# A nanobody against the alanine-rich helix of a YCII-related domain protein

## The site

The target is a YCII-related domain-containing protein from Corynebacterium, and the binder is a nanobody. Every structure and every outcome described here was computed, and nothing was measured at the bench.

The target sequence is: MKYFAVHYQYADESPEIVALRPVHREWLAALGAADQLVGSGPYTDGQGGALIIIRLPETATVSDAEELMDEDPFSREKALEGRSIREWNPVLNVFRSPDEDLN

The starting nanobody is: QVQLVESGGGSVQAGGSLRLSCAASGSTLSNLSVGWYRQAPGKQRELVAAISALGFTIYADFVKGRFTISRDNAKNTVYLQMNSLKPEDTAVYYCKAVDYDDDDFFNAKEYWGQGTQVTVSS

A model of the two together, with the target as the first chain:
């Protein structure tokens, strides 16, 4: 698997982002059902923006990640002030469901 | 508790078609994302297609327009229409439903079906 860190730039109180967030989360749910979403969430420091970690097949490139993220409603509706995508290596990976095996 | 049952598998000649169904009991699929996966003998399980509650779809590259995922919420069922089948498509096909909490993606619950066999003869 190849991992990518996706950084979104948008204002903390952007009306466009707030209005689109439900449909953006529905799109992320499709990525999740495809095992392509590792994690997603807004920055909480008041400056806006979000981090999304995705995973794609071993042969994927940054261009493949950019094509995928172009389908995000935030990108389609041009609500983002910026986006950057970098290949990422999870040397220490602790992201998992903390209660998945607890029943 | 969501229980998933796949159906529609079977044997078909190359070039043929099958439609797989993933039906839920114990809860509704209408608010869940659903993915289809397959596993051939000696291979890892791999994504085929996924669909969100609102109908956003993702397809694996090998699908190349041959398969279509869809949902019918009135029948509480998600379908995988498989056309132009090849011997390489021979596998056990599984559906997965995922329940994402809006506030906590780390606690998403996953439900798997038991699988349905698809065999494509050359």
């Amino acid at each position: 698997m190849k991992y990518f860190a996706v950084h979104y730039q948008y204002a903390d109180e952007s009306p466009e982002i707030v209005a689109l967030r439900p449909v953006h989360r529905e799109w992320l749910a499709a990525l999740g059902a495809a095992d392509q979403l590792v994690g997603s969430g807004p920055y909480t420091d008041g400056q806006g923006g979000a981090l999304i970690i995705i995973r794609l097949p071993e042969t994927a490139t940054v261009s493949d990640a950019e094509e995928l993220m172009d389908e995000d409603p935030f990108s389609r509706e041009k609500a983002l002030e910026g986006r950057s995508i970098r290949e990422w290596n999870p040397v220490l990976n602790v992201f998992r469901s903390p209660d998945e095996d607890l029943n | 508790q969501v229980q998933l049952v796949e159906s529609g598998g079977g044997s078909v000649q190359a070039g043929g078609s099958l439609r797989l169904s993933c039906a839920a009991s114990g809860s509704t699929l209408s608010n869940l994302s659903v993915g289809w996966y397959r596993q051939a003998p000696g291979k890892q399980r791999e994504l085929v297609a996924a669909i969100s509650a609102l109908g956003f779809t993702i397809y694996a590259d090998f699908v190349k327009g041959r398969f279509t995922i869809s949902r019918d919420n009135a029948k509480n069922t998600v379908y995988l229409q498989m056309n132009s089948l090849k011997p390489e498509d021979t596998a056990v096909y599984y559906c997965k439903a995922v329940d994402y909490d809006d506030d906590d993606f780390f606690n998403a619950k996953e439900y798997w079906g038991q699988g349905t066999q698809v065999t494509v003869s050359s």

Residues are numbered sequentially along each chain, so the nanobody numbers follow no antibody scheme.

The chemical problem is a helix with little to hold. Just past target residue L28 the surface is mostly methyl groups and backbone: A29, A30, G32, A33 and A34 offer few side chains to grip. Around them lie greasier patches (V23, W27, L28, L37) and charged residues (R25, E26, D35). A binder has to choose between lying close against the helix, reaching for its charged rim, or combining the two.

In the starting model, all three CDRs took part. Binder S33 in CDR1 sat on target A29, and F56 in CDR2 covered V23, E26, W27 and P73. In CDR3, Y100 met A29 and G32, while K96 paired with D35. Below, "the parent" means the best design at that moment, and every mutant is compared with it.

## S33W/F56I

The first mutant changed CDR1 and CDR2 together. Taken as a pair, S33W/F56I appeared to disfavor binding strongly in the predictions, and the parent stayed as it was. Binder S33 had packed against target A29 and hydrogen-bonded to its backbone, while F56 had covered V23, E26, W27 and P73. The mutant's model gave no placement worth trusting, so its new contacts can't be read. Tryptophan may simply be too large beside A29, but the loss of the F56 ring could matter as much.

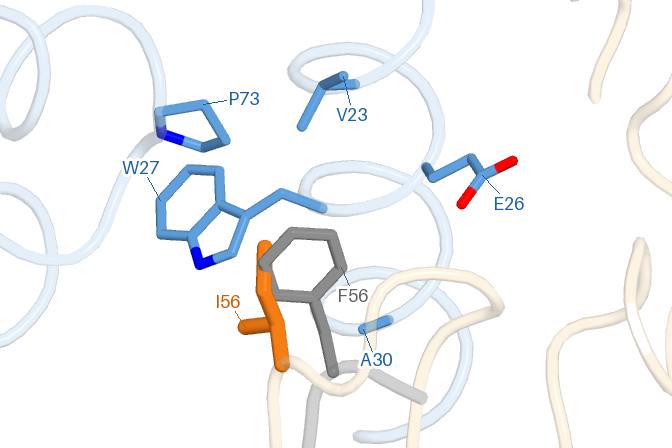
F56I in close-up, with the old side chain in gray, the new one in orange and target residues V23, E26, W27, A30 and P73 in blue. These views use one predicted model apiece and draw its polar contacts as dashes; the discussion ignores those that don't recur across predictions.

## S52T/F106E

This mutant joined a CDR2 mutation to one in CDR3. Under S52T/F106E, predicted affinity for the target went down sharply, and the parent was kept. Binder S52 had rested on target A30, and F106 had packed against target F95. Neither contact could be followed into the mutant, whose docking was unreliable. Exchanging an aromatic ring for a carboxylate next to F95 is a plausible cause, though S52T came with it.

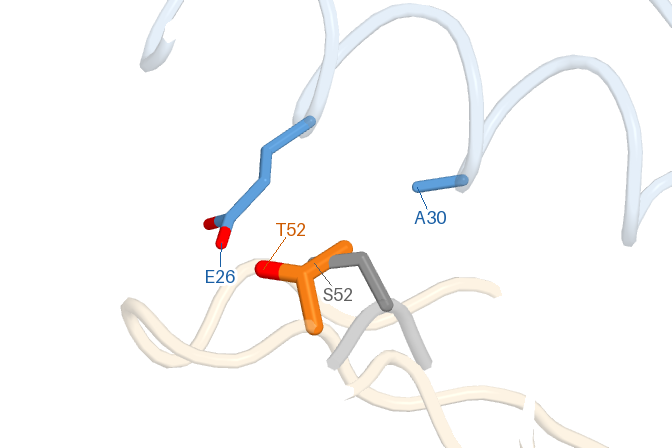
S52T in close-up, with target residues E26 and A30.

## S33E/S52T

Here S52T returned, this time beside a new CDR1 mutation. In the event of S33E/S52T, affinity for the target would probably decrease, and by a wide margin, so the parent was unchanged. The two serines had sat over neighboring target alanines, S33 on A29 and S52 on A30. The model found no dependable pose for the mutant. Both replacements are bulkier than serine, which may suit a surface of methyl groups poorly, but the pair can't be split.

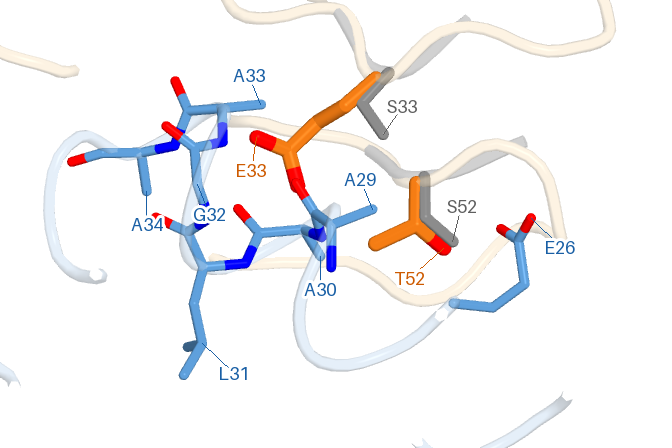
S33E and S52T, laid onto the earlier design's pose, with target residues E26, A29, A30, L31, G32, A33 and A34.

## S52E

This was a single mutation in CDR2. Taken on its own, S52E appeared to disfavor binding strongly, by prediction, and it was not carried forward. The parent's S52 had packed on target A30; with glutamate there, the computed complex was too uncertain to interpret. A likely reason is that a longer, charged side chain gains nothing from an alanine methyl.

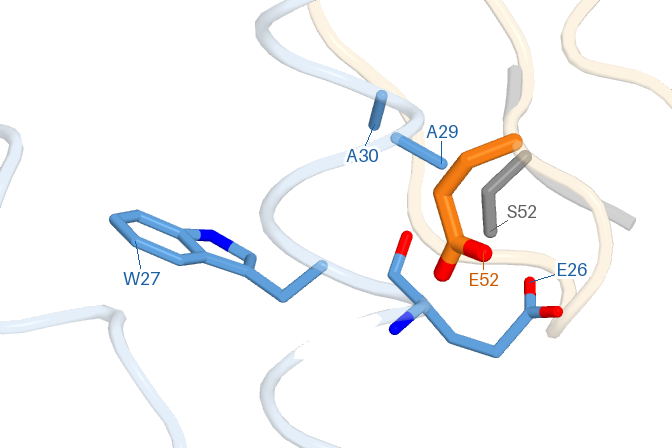
S52E, laid onto the earlier design's pose, with target residues E26, W27, A29 and A30.

## L32F/S33A

Two adjacent CDR1 residues changed together. Under L32F/S33A, predicted affinity for the target went up, and this mutant became the new parent. Binder A33 still packed on target A29 but had lost the hydrogen bond that S33 made to the A29 backbone. Position 32 had no steady contact with the target before or after. The listed contacts therefore don't explain the gain. Perhaps a nonpolar methyl suits A29 better than a hydroxyl, but L32F may have contributed without touching the target.

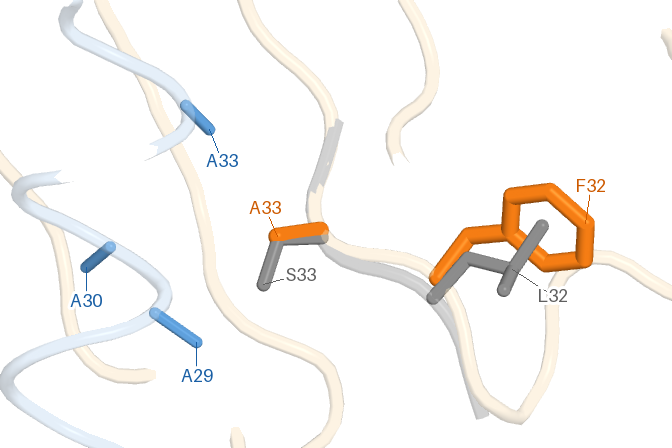
S33A and L32F in close-up, with target residues A29, A30 and A33.

## A33G/G35L

The next mutant moved bulk within CDR1, removing a methyl at 33 and adding a large side chain at 35. In the event of A33G/G35L, affinity for the target would probably decrease, and heavily; the parent held its place. Binder A33 had packed on target A29, and binder G35 had only grazed target A33. No convincing arrangement emerged for the mutant. Leucine may crowd a position that previously had no side chain, although the lost methyl at 33 can't be excluded.

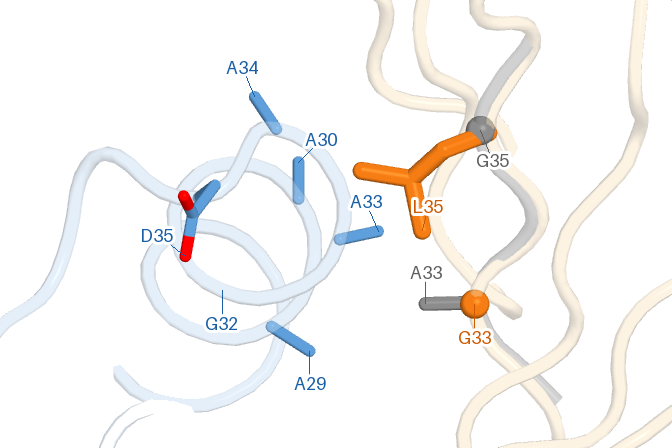
G35L and A33G, laid onto the earlier design's pose, with target residues A29, A30, G32, A33, A34 and D35.

## A33N

This time binder position 33 changed alone. Taken on its own, A33N appeared to disfavor binding strongly in the predictions, so alanine was retained. The parent's A33 had lain against target A29, and the asparagine mutant had no pose solid enough to describe. Asparagine is larger and more polar than alanine, a probable mismatch with the methyl it would face.

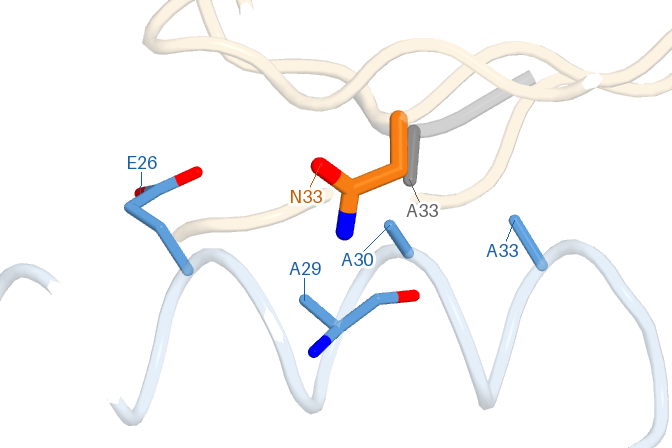
A33N in close-up, with target residues E26, A29, A30 and A33.

## V98E/F106E

Two CDR3 residues became glutamates. Under V98E/F106E, predicted affinity for the target went down steeply, and the parent remained. Binder V98 had made only a marginal contact with target A33, whereas F106 had packed on target F95. The mutant's interface could not be modelled with confidence. Putting negative charge in place of two hydrophobic side chains probably hurt, but which glutamate did more is unknown.

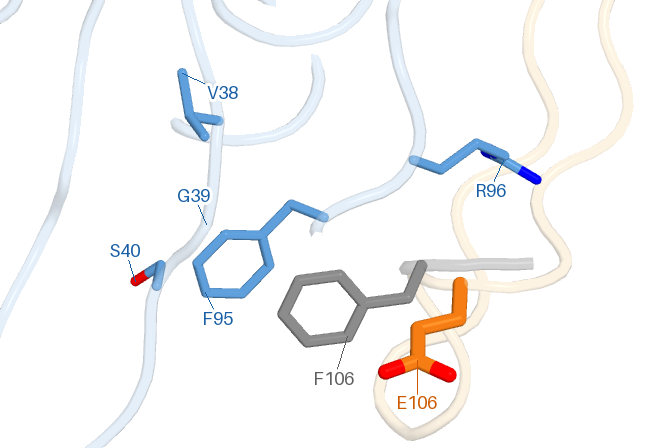
F106E in close-up, with target residues V38, G39, S40, F95 and R96.

## F105W

A single CDR3 mutation exchanged one aromatic residue for a larger one. In the event of F105W, affinity for the target will probably increase, and the mutant was adopted as the parent. Binder F105 had packed on target A29; W105 kept that contact and also reached L28 and L37. The larger ring system likely covers more of this greasy patch.

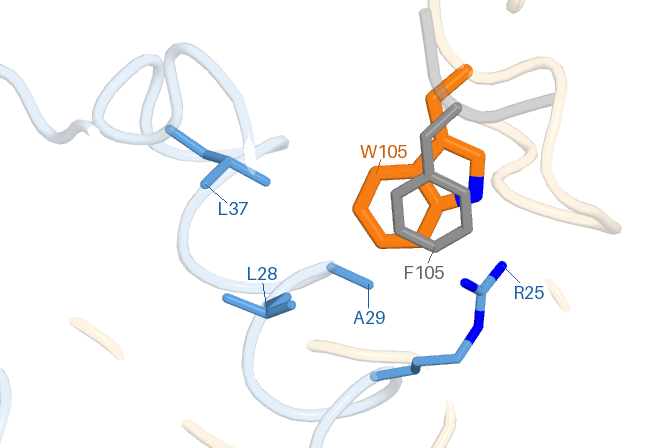
F105W in close-up, with target residues R25, L28, A29 and L37.

## A33T/S52T

Threonine was placed at two positions, one in CDR1 and one in CDR2. Taken together, A33T/S52T appeared to disfavor binding strongly, by prediction, and neither mutation was kept. In the parent, binder A33 had packed on target A29 and S52 on target A30. The mutant's position on the target was left unresolved. Extra bulk over the two alanines is a reasonable suspicion, with no way to assign it to one threonine.

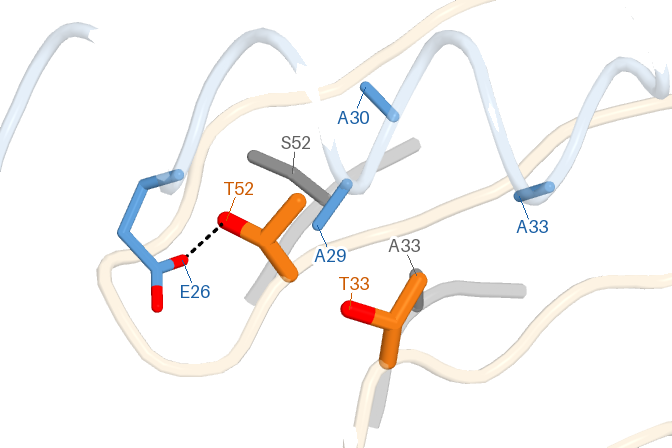
S52T and A33T in close-up, with target residues E26, A29, A30 and A33.

## Y100K

In CDR3, an aromatic side chain gave way to a positively charged one. Under Y100K, predicted affinity for the target went down, and the parent kept its tyrosine. Binder Y100 had packed on target A29 and G32. K100 formed a salt bridge with target E26 instead, but W105 lost its packing on L28 and L37. The new charge pair apparently didn't repay the lost hydrophobic contact.

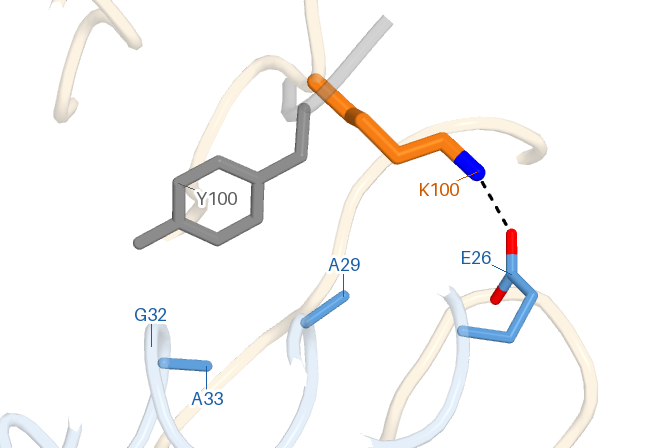
Y100K in close-up, with target residues E26, A29, G32 and A33.

## D102G

This mutation removed a charged side chain from CDR3. In the event of D102G, affinity for the target will probably stay put, and the parent was not replaced. Binder D102 had no steady contact with the target. G102 gained a hydrogen bond from its own backbone to target R25, yet the predicted affinity barely registered it. The contacts don't say why.

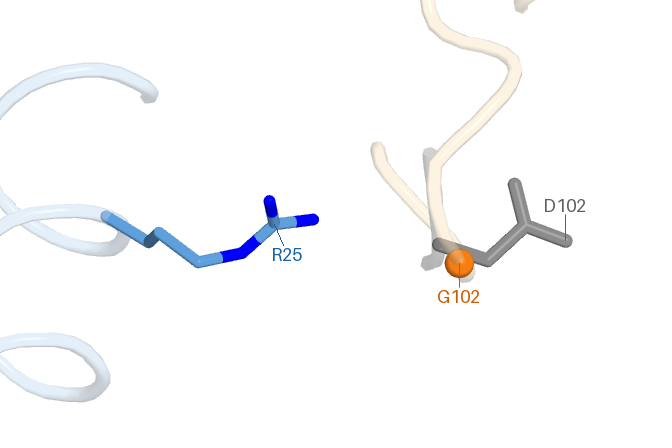
D102G in close-up, with target residue R25.

## Y100H

Position 100 was changed again, now to a smaller ring. Taken on its own, Y100H appeared to disfavor binding in the predictions, and tyrosine stayed in the parent. Binder H100 still packed on target A29 but no longer on G32, while V98 picked up packing on target A33. The smaller, more polar ring probably fills this spot less well than tyrosine.

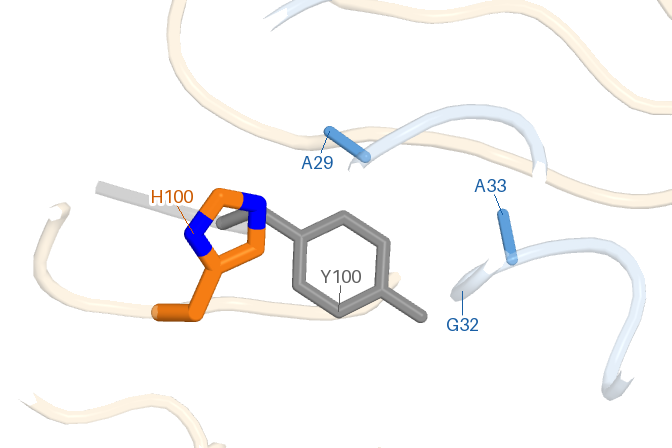
Y100H in close-up, with target residues A29, G32 and A33.

## G35I/F106M

This mutant put a branched side chain into CDR1 and a flexible one into CDR3. Under G35I/F106M, predicted affinity for the target went down drastically, and the parent carried on. Binder G35 had scarcely met target A33, and F106 had packed on target R96. The mutant yielded no interpretable interface. Added bulk at 35 is a likely problem, but the lost aromatic ring at 106 is a candidate too.

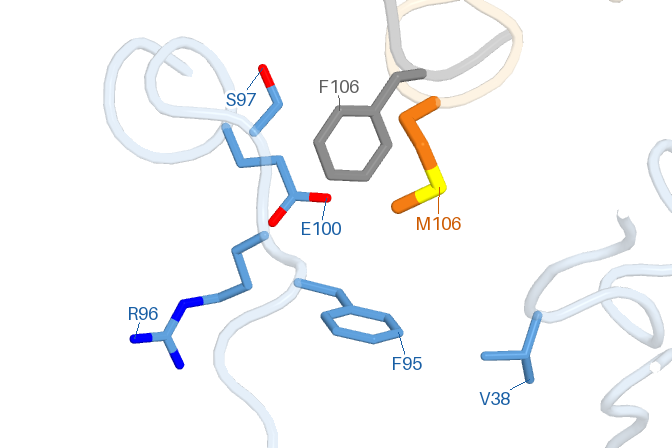
F106M, laid onto the earlier design's pose, with target residues V38, F95, R96, S97 and E100.

## D101S/F106Y

Two CDR3 mutations came together here. In the event of D101S/F106Y, affinity for the target will probably increase, and this mutant became the parent. Position 101 had no steady target contact in either form. Binder F106 had packed on target R96, while Y106 packed on S97, and S52 in CDR2 gained a hydrogen bond to target E26. Tyrosine keeps the ring and adds a polar group, which may suit the target serine, but D101S could have helped indirectly.

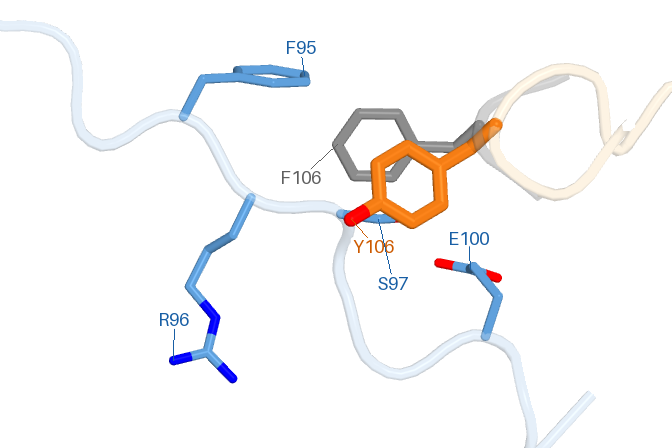
F106Y in close-up, with target residues F95, R96, S97 and E100.

## A33G/L54V

Both mutations trimmed hydrophobic side chains, one in CDR1 and one in CDR2. Taken as a pair, A33G/L54V appeared to disfavor binding, according to the model, and the parent was retained. Binder G33 lost the packing on target A29. V54 still packed on target E26, but the backbone hydrogen bond from position 54 to E26 disappeared, as did the one from S52. Binder Y37 and K96 gained polar contacts with target D35. Those gains seemingly didn't offset what was lost near A29 and E26.

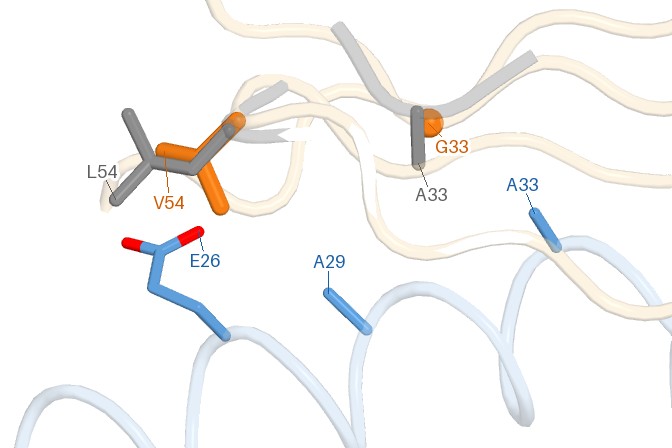
L54V and A33G in close-up, with target residues E26, A29 and A33.

## A33T/D103E

Threonine came back at binder position 33, paired with a lengthened acid in CDR3. Under A33T/D103E, predicted affinity for the target went down by a large amount, leaving the parent in place. The nanobody also settled in a different pose. Binder T33 grazed target P22 and E26 instead of packing on A29, and the salt bridge between binder D103 and target R25 was gone, with E103 making no steady contact. Since charge was conserved at 103, charge alone can't explain the loss; the shift may reflect either mutation.

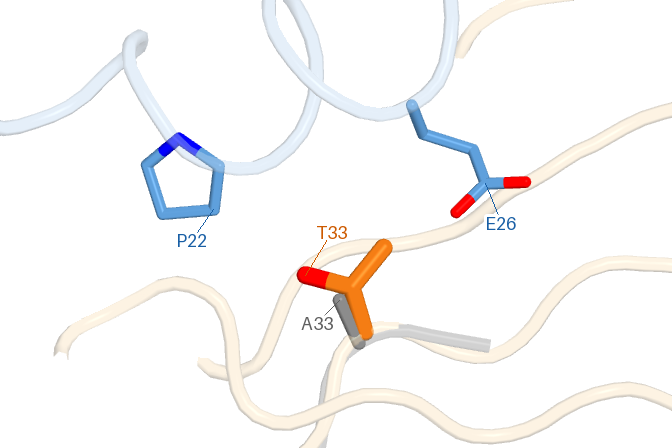
A33T, with the old binder laid onto the new pose, and target residues P22 and E26.

## S52I/Y100E

This mutant altered two contact residues, in CDR2 and CDR3. In the event of S52I/Y100E, affinity for the target would probably decrease, and severely, so the parent survived. Binder S52 had hydrogen-bonded to target E26 and packed on A29 and A30. Binder Y100 had packed on target A29 and G32 and hydrogen-bonded to the G32 backbone. No trustworthy complex replaced these contacts. Isoleucine can't hydrogen-bond through its side chain and glutamate has no ring, so either change could be responsible.

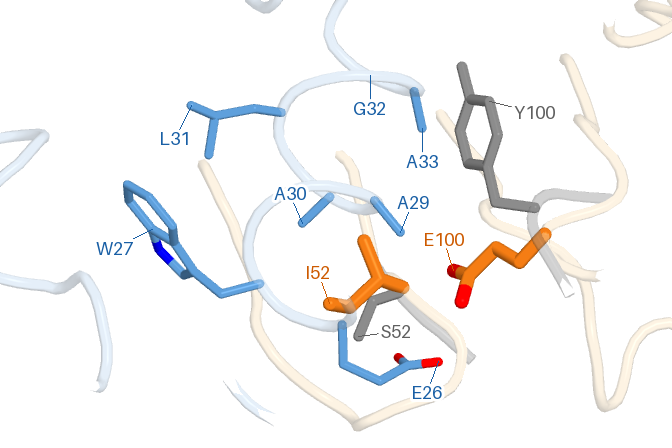
S52I and Y100E, laid onto the earlier design's pose, with target residues E26, W27, A29, A30, L31, G32 and A33.

## A50M/L54N

This mutant changed two CDR2 residues. Taken together, A50M/L54N appeared to disfavor binding strongly in the predictions, and the parent stood. Binder A50 had packed on target A33 and A34, and L54 had packed on target E26 with a backbone hydrogen bond to it. The mutant's pose was too doubtful to compare. Methionine may be too long for the space over those alanines, though L54N is not cleared.

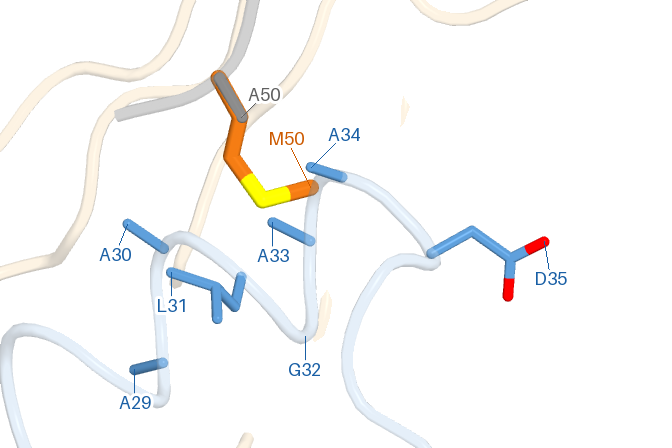
A50M, laid onto the earlier design's pose, with target residues A29, A30, L31, G32, A33, A34 and D35.

## The final design

The best design overall was the D101S/F106Y mutant, which also carried L32F, S33A and F105W. It was predicted to bind far better than the starting nanobody, with a confidently modelled interface.

The final sequence is: QVQLVESGGGSVQAGGSLRLSCAASGSTLSNFAVGWYRQAPGKQRELVAAISALGFTIYADFVKGRFTISRDNAKNTVYLQMNSLKPEDTAVYYCKAVDYSDDDWYNAKEYWGQGTQVTVSS

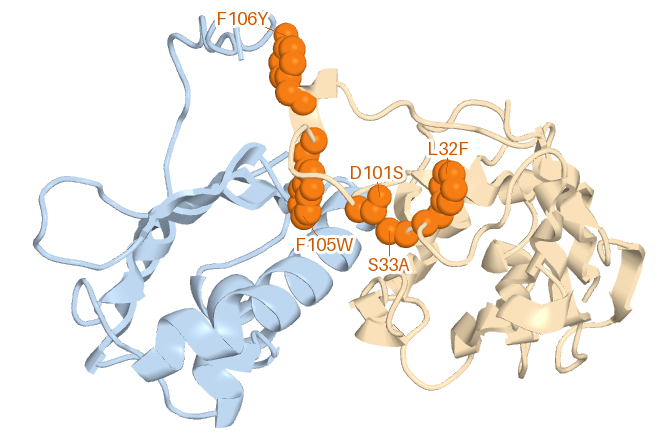
The whole final complex, with the target in pale blue, the binder in pale orange, and the side chains that differ from the start as orange spheres.

## What this target wants from a binder

The predictions favor a binder that lies close to the alanine-rich helix. At binder position 33 they favor alanine, which packs on target A29. Asparagine was strongly unfavorable there alone, and tryptophan, glutamate, threonine and glycine all fared worse in combinations. Serine at 52 is the best choice so far, over target A29 and A30 and hydrogen-bonded to E26. Glutamate was clearly unfavorable there by itself; threonine and isoleucine were tried only alongside other mutations. Binder A50 and G35 probably need to stay small too, though this rests on paired mutations.

CDR3 should supply aromatic rings. Tryptophan at 105 has the clearest support, spreading over target L28, A29 and L37. Tyrosine at 100 was preferred to both lysine and histidine, so a salt bridge to E26 looks like a poor trade for its packing. An aromatic residue at 106 looks sensible, with tyrosine in the best design, but no mutation there was isolated.

Binder F56, L54 and D103 are worth keeping for their contacts with the W27 patch, E26 and R25, although each was tested only in company. Y37, L47, I58 and K96 also line the final interface and were never varied, so their importance is inferred from contacts alone.

What the predictions advise against is bulk or charge pressed onto the alanines, and polar contacts bought at the expense of close packing. D102G is a useful caution: a new hydrogen bond in a model need not mean stronger predicted binding.